Scientist: A tyrosine on one of the target's helices sits in the middle of this site. The target is a bacterial restriction endonuclease subunit S, with this sequence: MWVRLEDIFHLQAGRFISASEIYGEYKEGLYPCYGGNGLRGFVKTYNREGKFPIIGRQGALCGNINFAEGKFYSTEHAVVVETFSNTDTLWANYFLIQLNLNQYATATAQPGLAVNKINDVLIPLPH

The starting design is a 74-residue minibinder: QKVPVFAAEMLDKNGDVVETVTIYRLSDGRYEVVTDKGTSIFTESEFHAFMIEFLKEAKNNGYRVLLFLPSSKR

Structure prediction before any mutation:
């Protein structure tokens, strides 16, 4: 059965944060910060809490998947994947990894992947 | 007691199943990974590494992976 990715996941990009607020190394009291190319560093605030796959949507590693746990910050180029109540987030994580979403990225010097383009990806669902 | 999480099948180029995996979450936070070759109990990080290698094997051979959710309704 073929469905759109938006039929099984809710995708939400995060918020801008200044590069000057991002630390290169972990220290106690900091939270992971995810951007378009995956983990960017560590920050003093968080805007998400839980277990979610994160789709990076900008840069050389566009389409990358990182699994975030606990308190973390997602930037505007990091798309948090939310599952419905009976869909395990670990299933979603490995499902998204095997899709190779980079194939849907723009073919430019700075690749990008729009959320609405990700939402429209057709996927086969086994029963 | 253990809770089913998901299952996976690796299919060769003819569509025949060459590997299977069934995943359960244990009450202590570890994962039980059941394959045709036996059962292993993994920490979360070991389970992740196992799954990455499973997907890499399929990609390297040009094989498909099907991921199954637990049965939802009757």
């Amino acid at each position: 059965m073929w469905v759109r990715l938006e039929d099984i996941f809710h995708l939400q990009a995060g918020r801008f944060i200044s590069a000057s607020e991002i630390y290169g190394e972990y220290k106690e009291g900091l939270y992971p910060c995810y951007g378009g190319n995956g983990l960017r560093g560590f920050v003093k605030t968080y805007n998400r809490e839980g277990k979610f796959p994160i789709i990076g949507r900008q840069g050389a590693l566009c389409g990358n998947i990182n699994f975030a746990e606990g308190k973390f910050y997602s930037t505007e180029h990091a798309v948090v994947v939310e599952t419905f109540s009976n869909t395990d987030t670990l299933w979603a994580n490995y499902f998204l990894i095997q899709l190779n979403l980079n194939q849907y990225a723009t073919a430019t010097a700075q690749p990008g992947l729009a959320v609405n383009k990700i939402n429209d990806v057709l996927i086969p669902l086994p029963h | 007691q253990k809770v089913p999480v998901f299952a996976a099948e690796m299919l060769d180029k003819n569509g025949d199943v060459v590997e299977t995996v069934t995943i359960y979450r244990l009450s202590d936070g570890r994962y039980e990974v059941v394959t045709d070759k036996g059962t292993s109990i993994f920490t979360e990080s070991e389970f992740h590494a196992f799954m990455i290698e499973f997907l890499k094997e399929a990609k390297n051979n040009g094989y498909r992976v099907l991921l199954f959710l637990p049965s939802s309704k009757r």

How do they meet?

Colleague: The structures and outcomes here all come from computer predictions, with nothing measured in a lab. That tyrosine is target Y94. Binder F6, F47, H48, M51, L55 and L67 gather around it, and H48 also hydrogen-bonds to it. Nearby, the binder's strands lie against target L90 and W91, and a loop near its tail reaches target T87.

Scientist: What does S72N do, in the binder's tail?

Colleague: It performs about the same in silico, so serine stays. Neither side chain makes a lasting contact with the target.

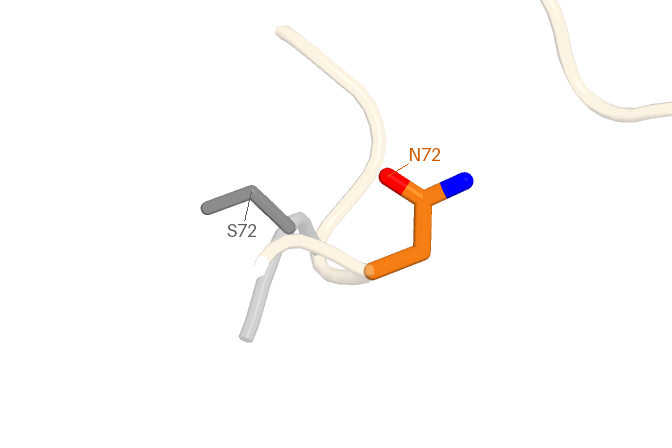
S72N, with the old binder laid onto the new pose, the old side chain gray and the new one orange; target residues, blue elsewhere, are too distant to draw. Only one of the repeated predictions is pictured each time, with dashes for its possible hydrogen bonds; the text follows the consensus of the predictions, so the two can differ.

Scientist: And L55Y, on the binder's helix?

Colleague: That mutant underperforms the start. Leucine rests against target Y94 and I97, whereas with tyrosine the binder cannot be placed reliably. The larger, more polar ring may fit that greasy patch poorly.

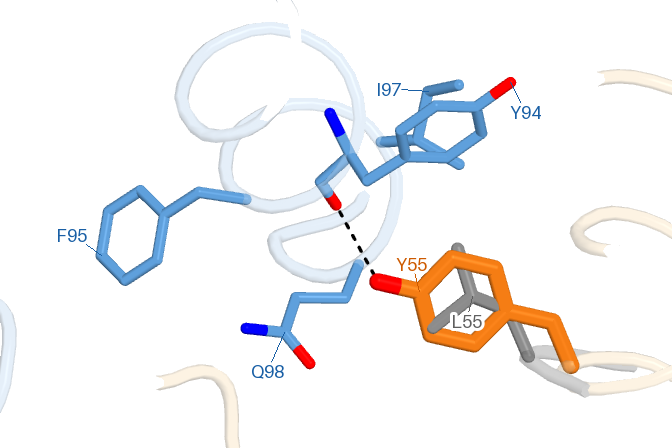
L55Y beside target Y94, F95, I97 and Q98.

Scientist: What about F6L, in the first strand?

Colleague: It outperforms the start in silico and becomes the best design so far. Phenylalanine touches target L90, W91 and Y94, and leucine keeps W91 and Y94. Binder Y31 also loses target L90, and binder L55 loses target Y94. Lost contacts don't explain a gain, though a smaller side chain may settle more easily against the target's rings.

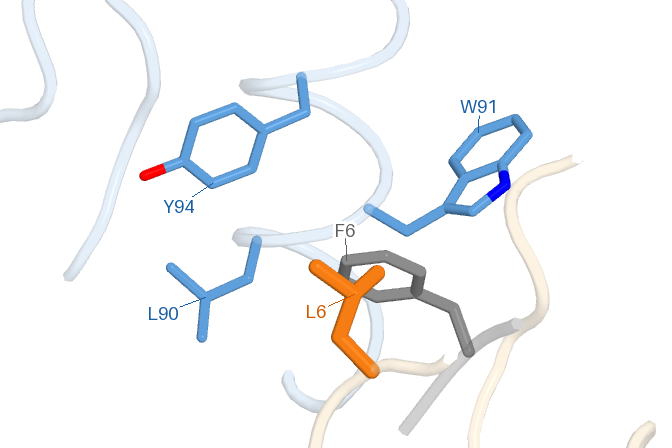
F6L with target L90, W91 and Y94.

Scientist: With L6 in place, how does F68Y fare in the fifth strand?

Colleague: It comes out roughly level and isn't kept. Either ring only grazes target W91, so the added hydroxyl probably has little to act on.

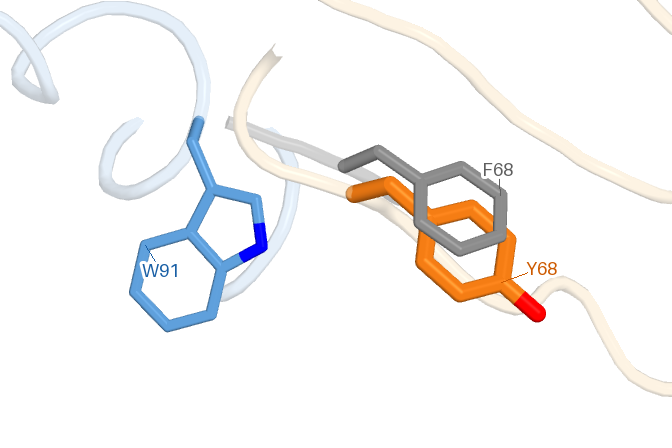
F68Y near target W91.

Scientist: What happens with V5I, in the first strand?

Colleague: It underperforms the best design so far by a wide margin. Valine sits against target L90, but the mutant has no dependable predicted pose. Isoleucine is just one carbon larger, which suggests that space here is tight.

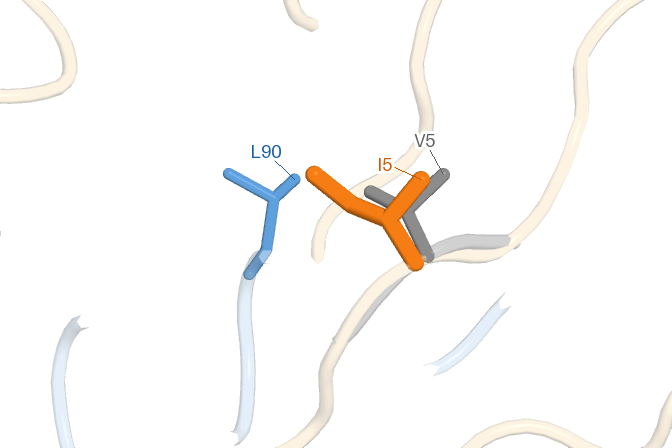
V5I laid onto the earlier design's pose, with target L90.

Scientist: And K59I, toward the end of the binder's helix?

Colleague: This one also underperforms badly. Lysine has no steady partner on the target, yet with isoleucine the binder's placement becomes uncertain. The contacts don't account for that.

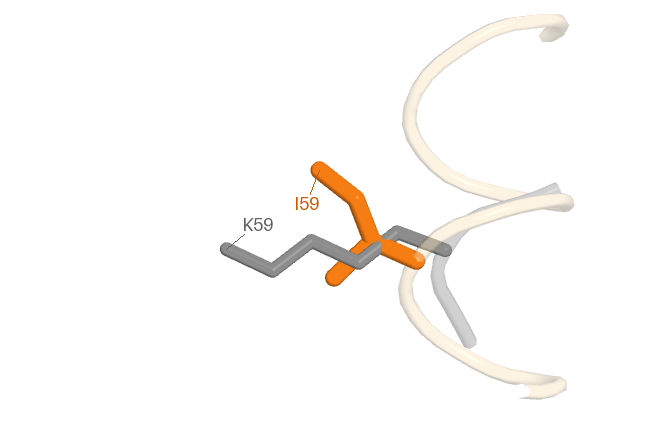
K59I, with no target residue near enough to draw.

Scientist: How about H48V, on the same helix?

Colleague: In silico it falls far behind. Histidine both leans on target Y94 and hydrogen-bonds to it, and with valine no convincing complex emerges. Valine's short side chain cannot make that bond, a plausible reason for the loss.

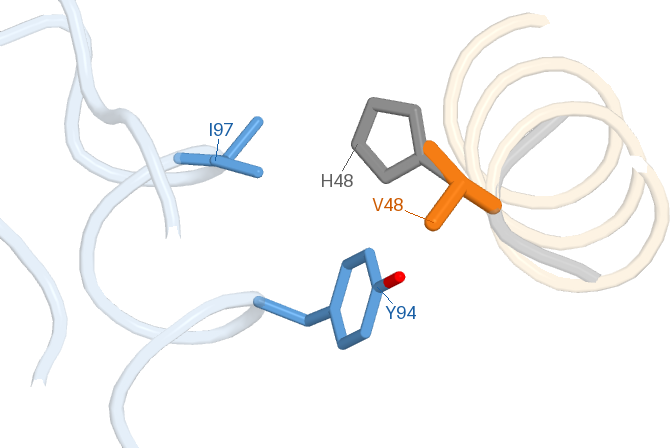
H48V laid onto the earlier design's pose, with target Y94 and I97.

Scientist: What does L69P do, in the loop after the fifth strand?

Colleague: It outperforms the best design so far and is carried forward with F6L. Proline touches target D88 and W91, as leucine does. Elsewhere, binder Y31 regains target L90, and binder P70 meets target T87. Proline restricts the backbone, so it may hold the loop in a shape that suits this surface.

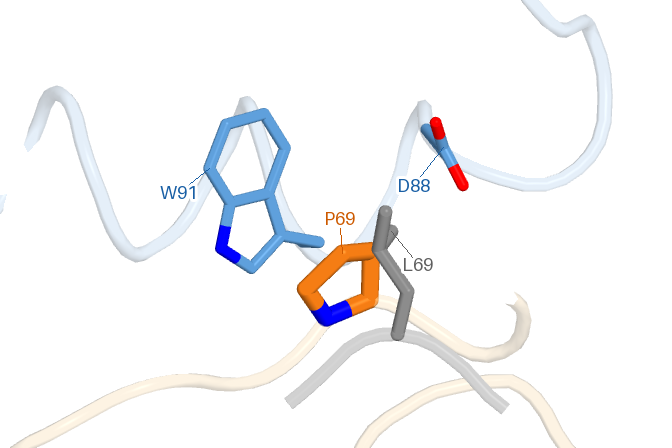
L69P with target D88 and W91.

Scientist: And L67I, within the fifth strand?

Colleague: The mutant heavily underperforms. Leucine lies against target Y94 and F95 while its backbone hydrogen-bonds to target W91. Isoleucine touches W91 and Y94 but loses F95 and the bond, and binder P69 parts from target D88. Branching closer to the backbone may nudge the strand out of position, even though the two side chains weigh the same.

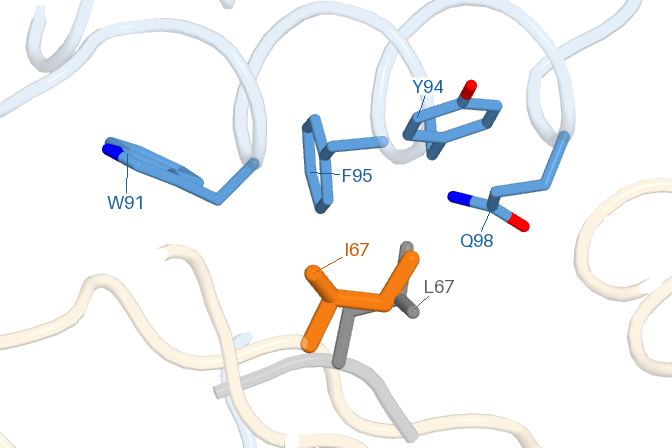
L67I among target W91, Y94, F95 and Q98.

Scientist: Back in the loop, what comes of P70F?

Colleague: It underperforms in silico, so proline remains. Proline rests on target T87, while phenylalanine finds no stable contact. A large hydrophobic ring presumably offers little unless the backbone points it at a partner.

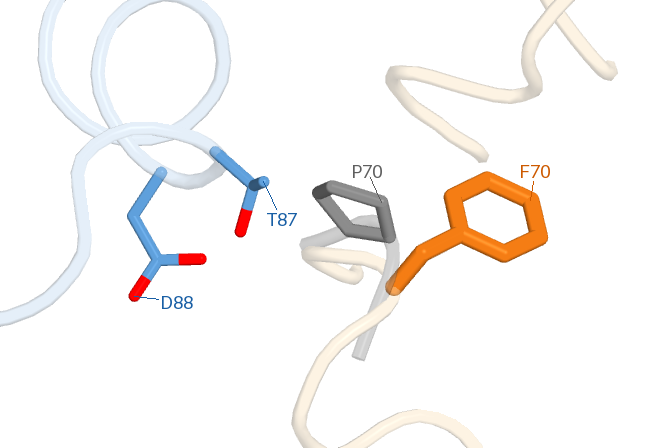
P70F near target T87 and D88.

Scientist: How does V5I do now that the binder carries P69?

Colleague: It underperforms again, though by less. Isoleucine touches target L90 as valine does, but binder R25 loses a salt bridge to target E69, and binder P69 loses target D88. The extra bulk may shift the binder enough to disturb other contacts.

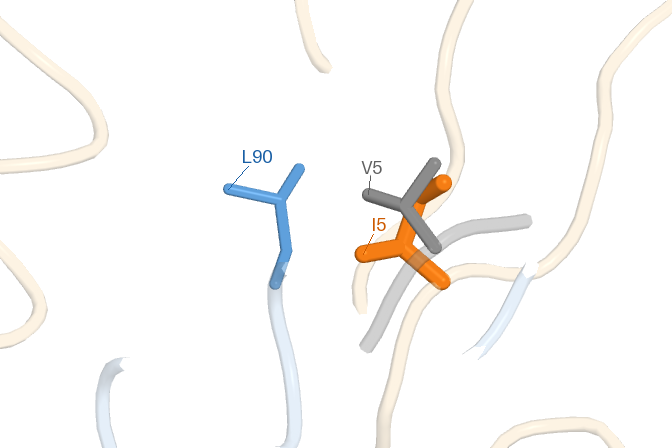
V5I with target L90.

Scientist: What about P69W, in the binder's loop?

Colleague: Tryptophan underperforms proline. It retains target D88 and W91, and binder L55 even regains target Y94. Leucine, proline and tryptophan all reach the same partners here, so proline's advantage seems to lie in backbone shape.

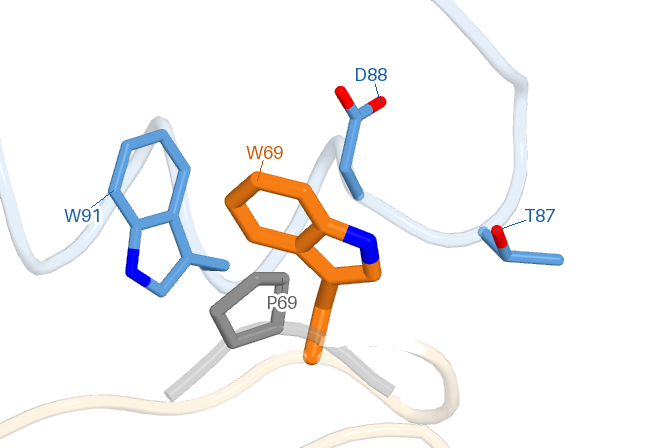
P69W with target T87, D88 and W91.

Scientist: And Y31F, in the third strand?

Colleague: That edit outperforms the best design so far in silico, and it joins F6L/L69P. Both rings lie against target L90, so the contacts alone give no explanation. Removing the hydroxyl may spare a polar group an unfavorable place beside a hydrophobic side chain.

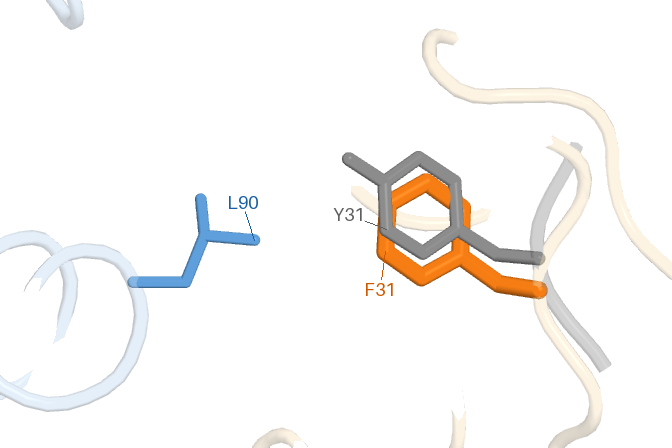
Y31F beside target L90.

Scientist: What does V65Y do, in the fifth strand?

Colleague: It underperforms by a long way. Valine only brushes target Q98, whereas tyrosine presses against it and forms a hydrogen bond, and binder F68 reaches target P126. However, binder R25 loses its salt bridge to target E69, and binder P69 loses target D88. Making room for the ring may displace the binder at a cost the new contacts cannot repay.

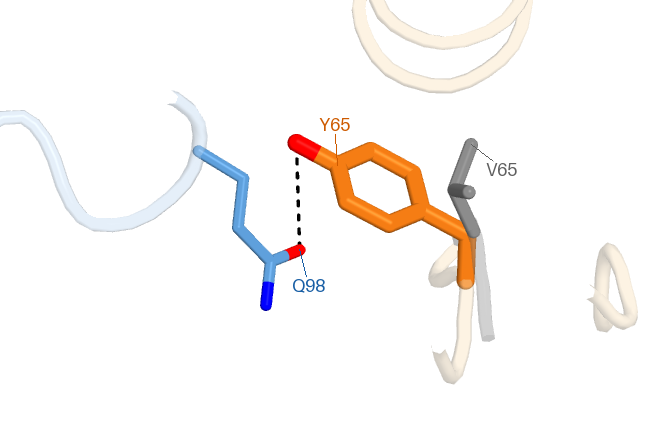
V65Y with target Q98.

Scientist: How does F47L fare, on the binder's helix?

Colleague: The predictions put it far below the best design so far. Phenylalanine sits against target Y94, while leucine only skims target L90 and Y94. Binder V5 moves from target L90 to D88, binder R25 switches its salt bridge from target E69 to D88, and binder L55 loses target Q98. The aromatic ring appears to help set how the whole binder sits.

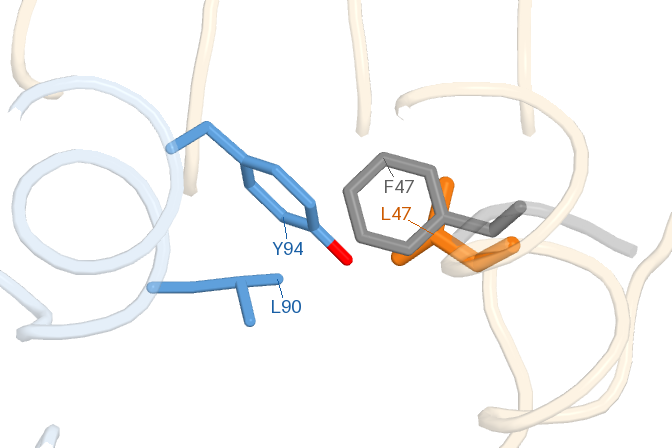
F47L with target L90 and Y94.

Scientist: And V65A, back in the fifth strand?

Colleague: Alanine outperforms valine in silico and is kept. The glancing contact with target Q98 becomes a backbone hydrogen bond, although binder L67 loses target F95. A small side chain probably lets the strand come closer, which would also fit tyrosine's poor showing.

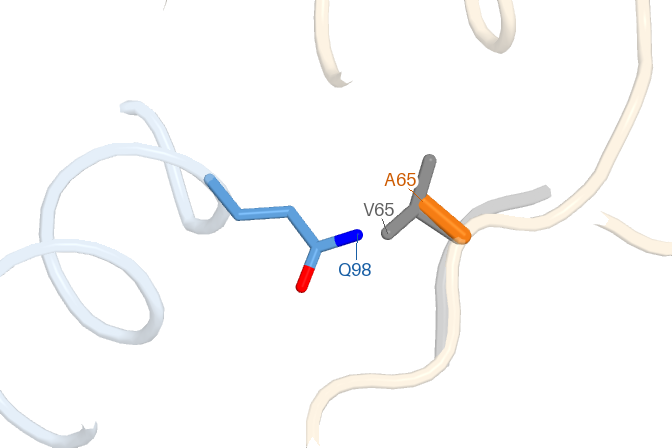
V65A with target Q98.

Scientist: With A65 in the binder, what does F47L do?

Colleague: It still underperforms, if less severely, so phenylalanine stays. Leucine again trades firm contact with target Y94 for a faint touch on L90 and Y94. Binder V5 gains target D88, and binder R25 meets target K51 and forms a salt bridge with D88. Meanwhile binder L67 loses its backbone bond to target W91, and binder P69 and P70 lose D88. In both settings, removing the ring seems to reseat the binder.

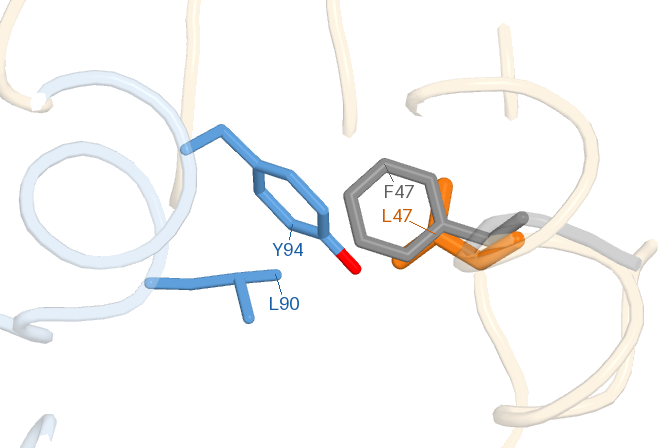
F47L alongside target L90 and Y94.

Scientist: Which design is best overall?

Colleague: The one with F6L/Y31F/V65A/L69P, which far outperforms the start in silico and has a confidently predicted interface. Its sequence is: QKVPVLAAEMLDKNGDVVETVTIYRLSDGRFEVVTDKGTSIFTESEFHAFMIEFLKEAKNNGYRALLFPPSSKR

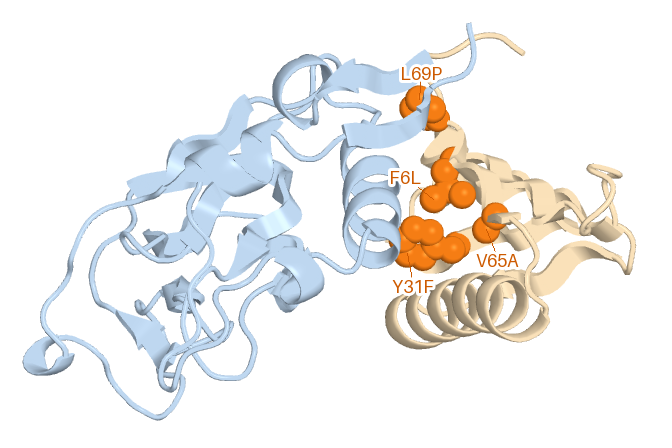
The whole final complex, with the target pale blue, the binder pale orange and the side chains that differ from the start as orange spheres.

Scientist: So what does this target want from a binder?

Colleague: The predictions favor a close, mostly hydrophobic fit around target Y94. The binder supplies an aromatic ring at F47, a hydrogen-bonding histidine at H48, and the nonpolar M51 and L67. Further along its helix, I52 and L55 cover target I97 and Q98. Binder V5 and F31 meet target L90, and binder L6 meets target W91, with leucine preferred to phenylalanine at 6 and phenylalanine to tyrosine at 31.

They also favor backbone hydrogen bonds from the binder's fifth strand to target Q98 and W91, with a small residue at 65 and leucine at 67. In the following loop, binder P69 and P70 lie over target T87, D88 and W91, and binder S71 hydrogen-bonds to D88. The salt bridge from binder R25 to target E69 disappears in several underperforming mutants, though no edit isolates its value.

The predictions argue against extra bulk at binder positions 5, 55 and 65, valine at 48, isoleucine at 59 or 67, leucine at 47, and aromatic rings in place of the loop prolines. They appear to reward side chains that let the binder sit closely on the target's helix more than side chains that simply add contacts.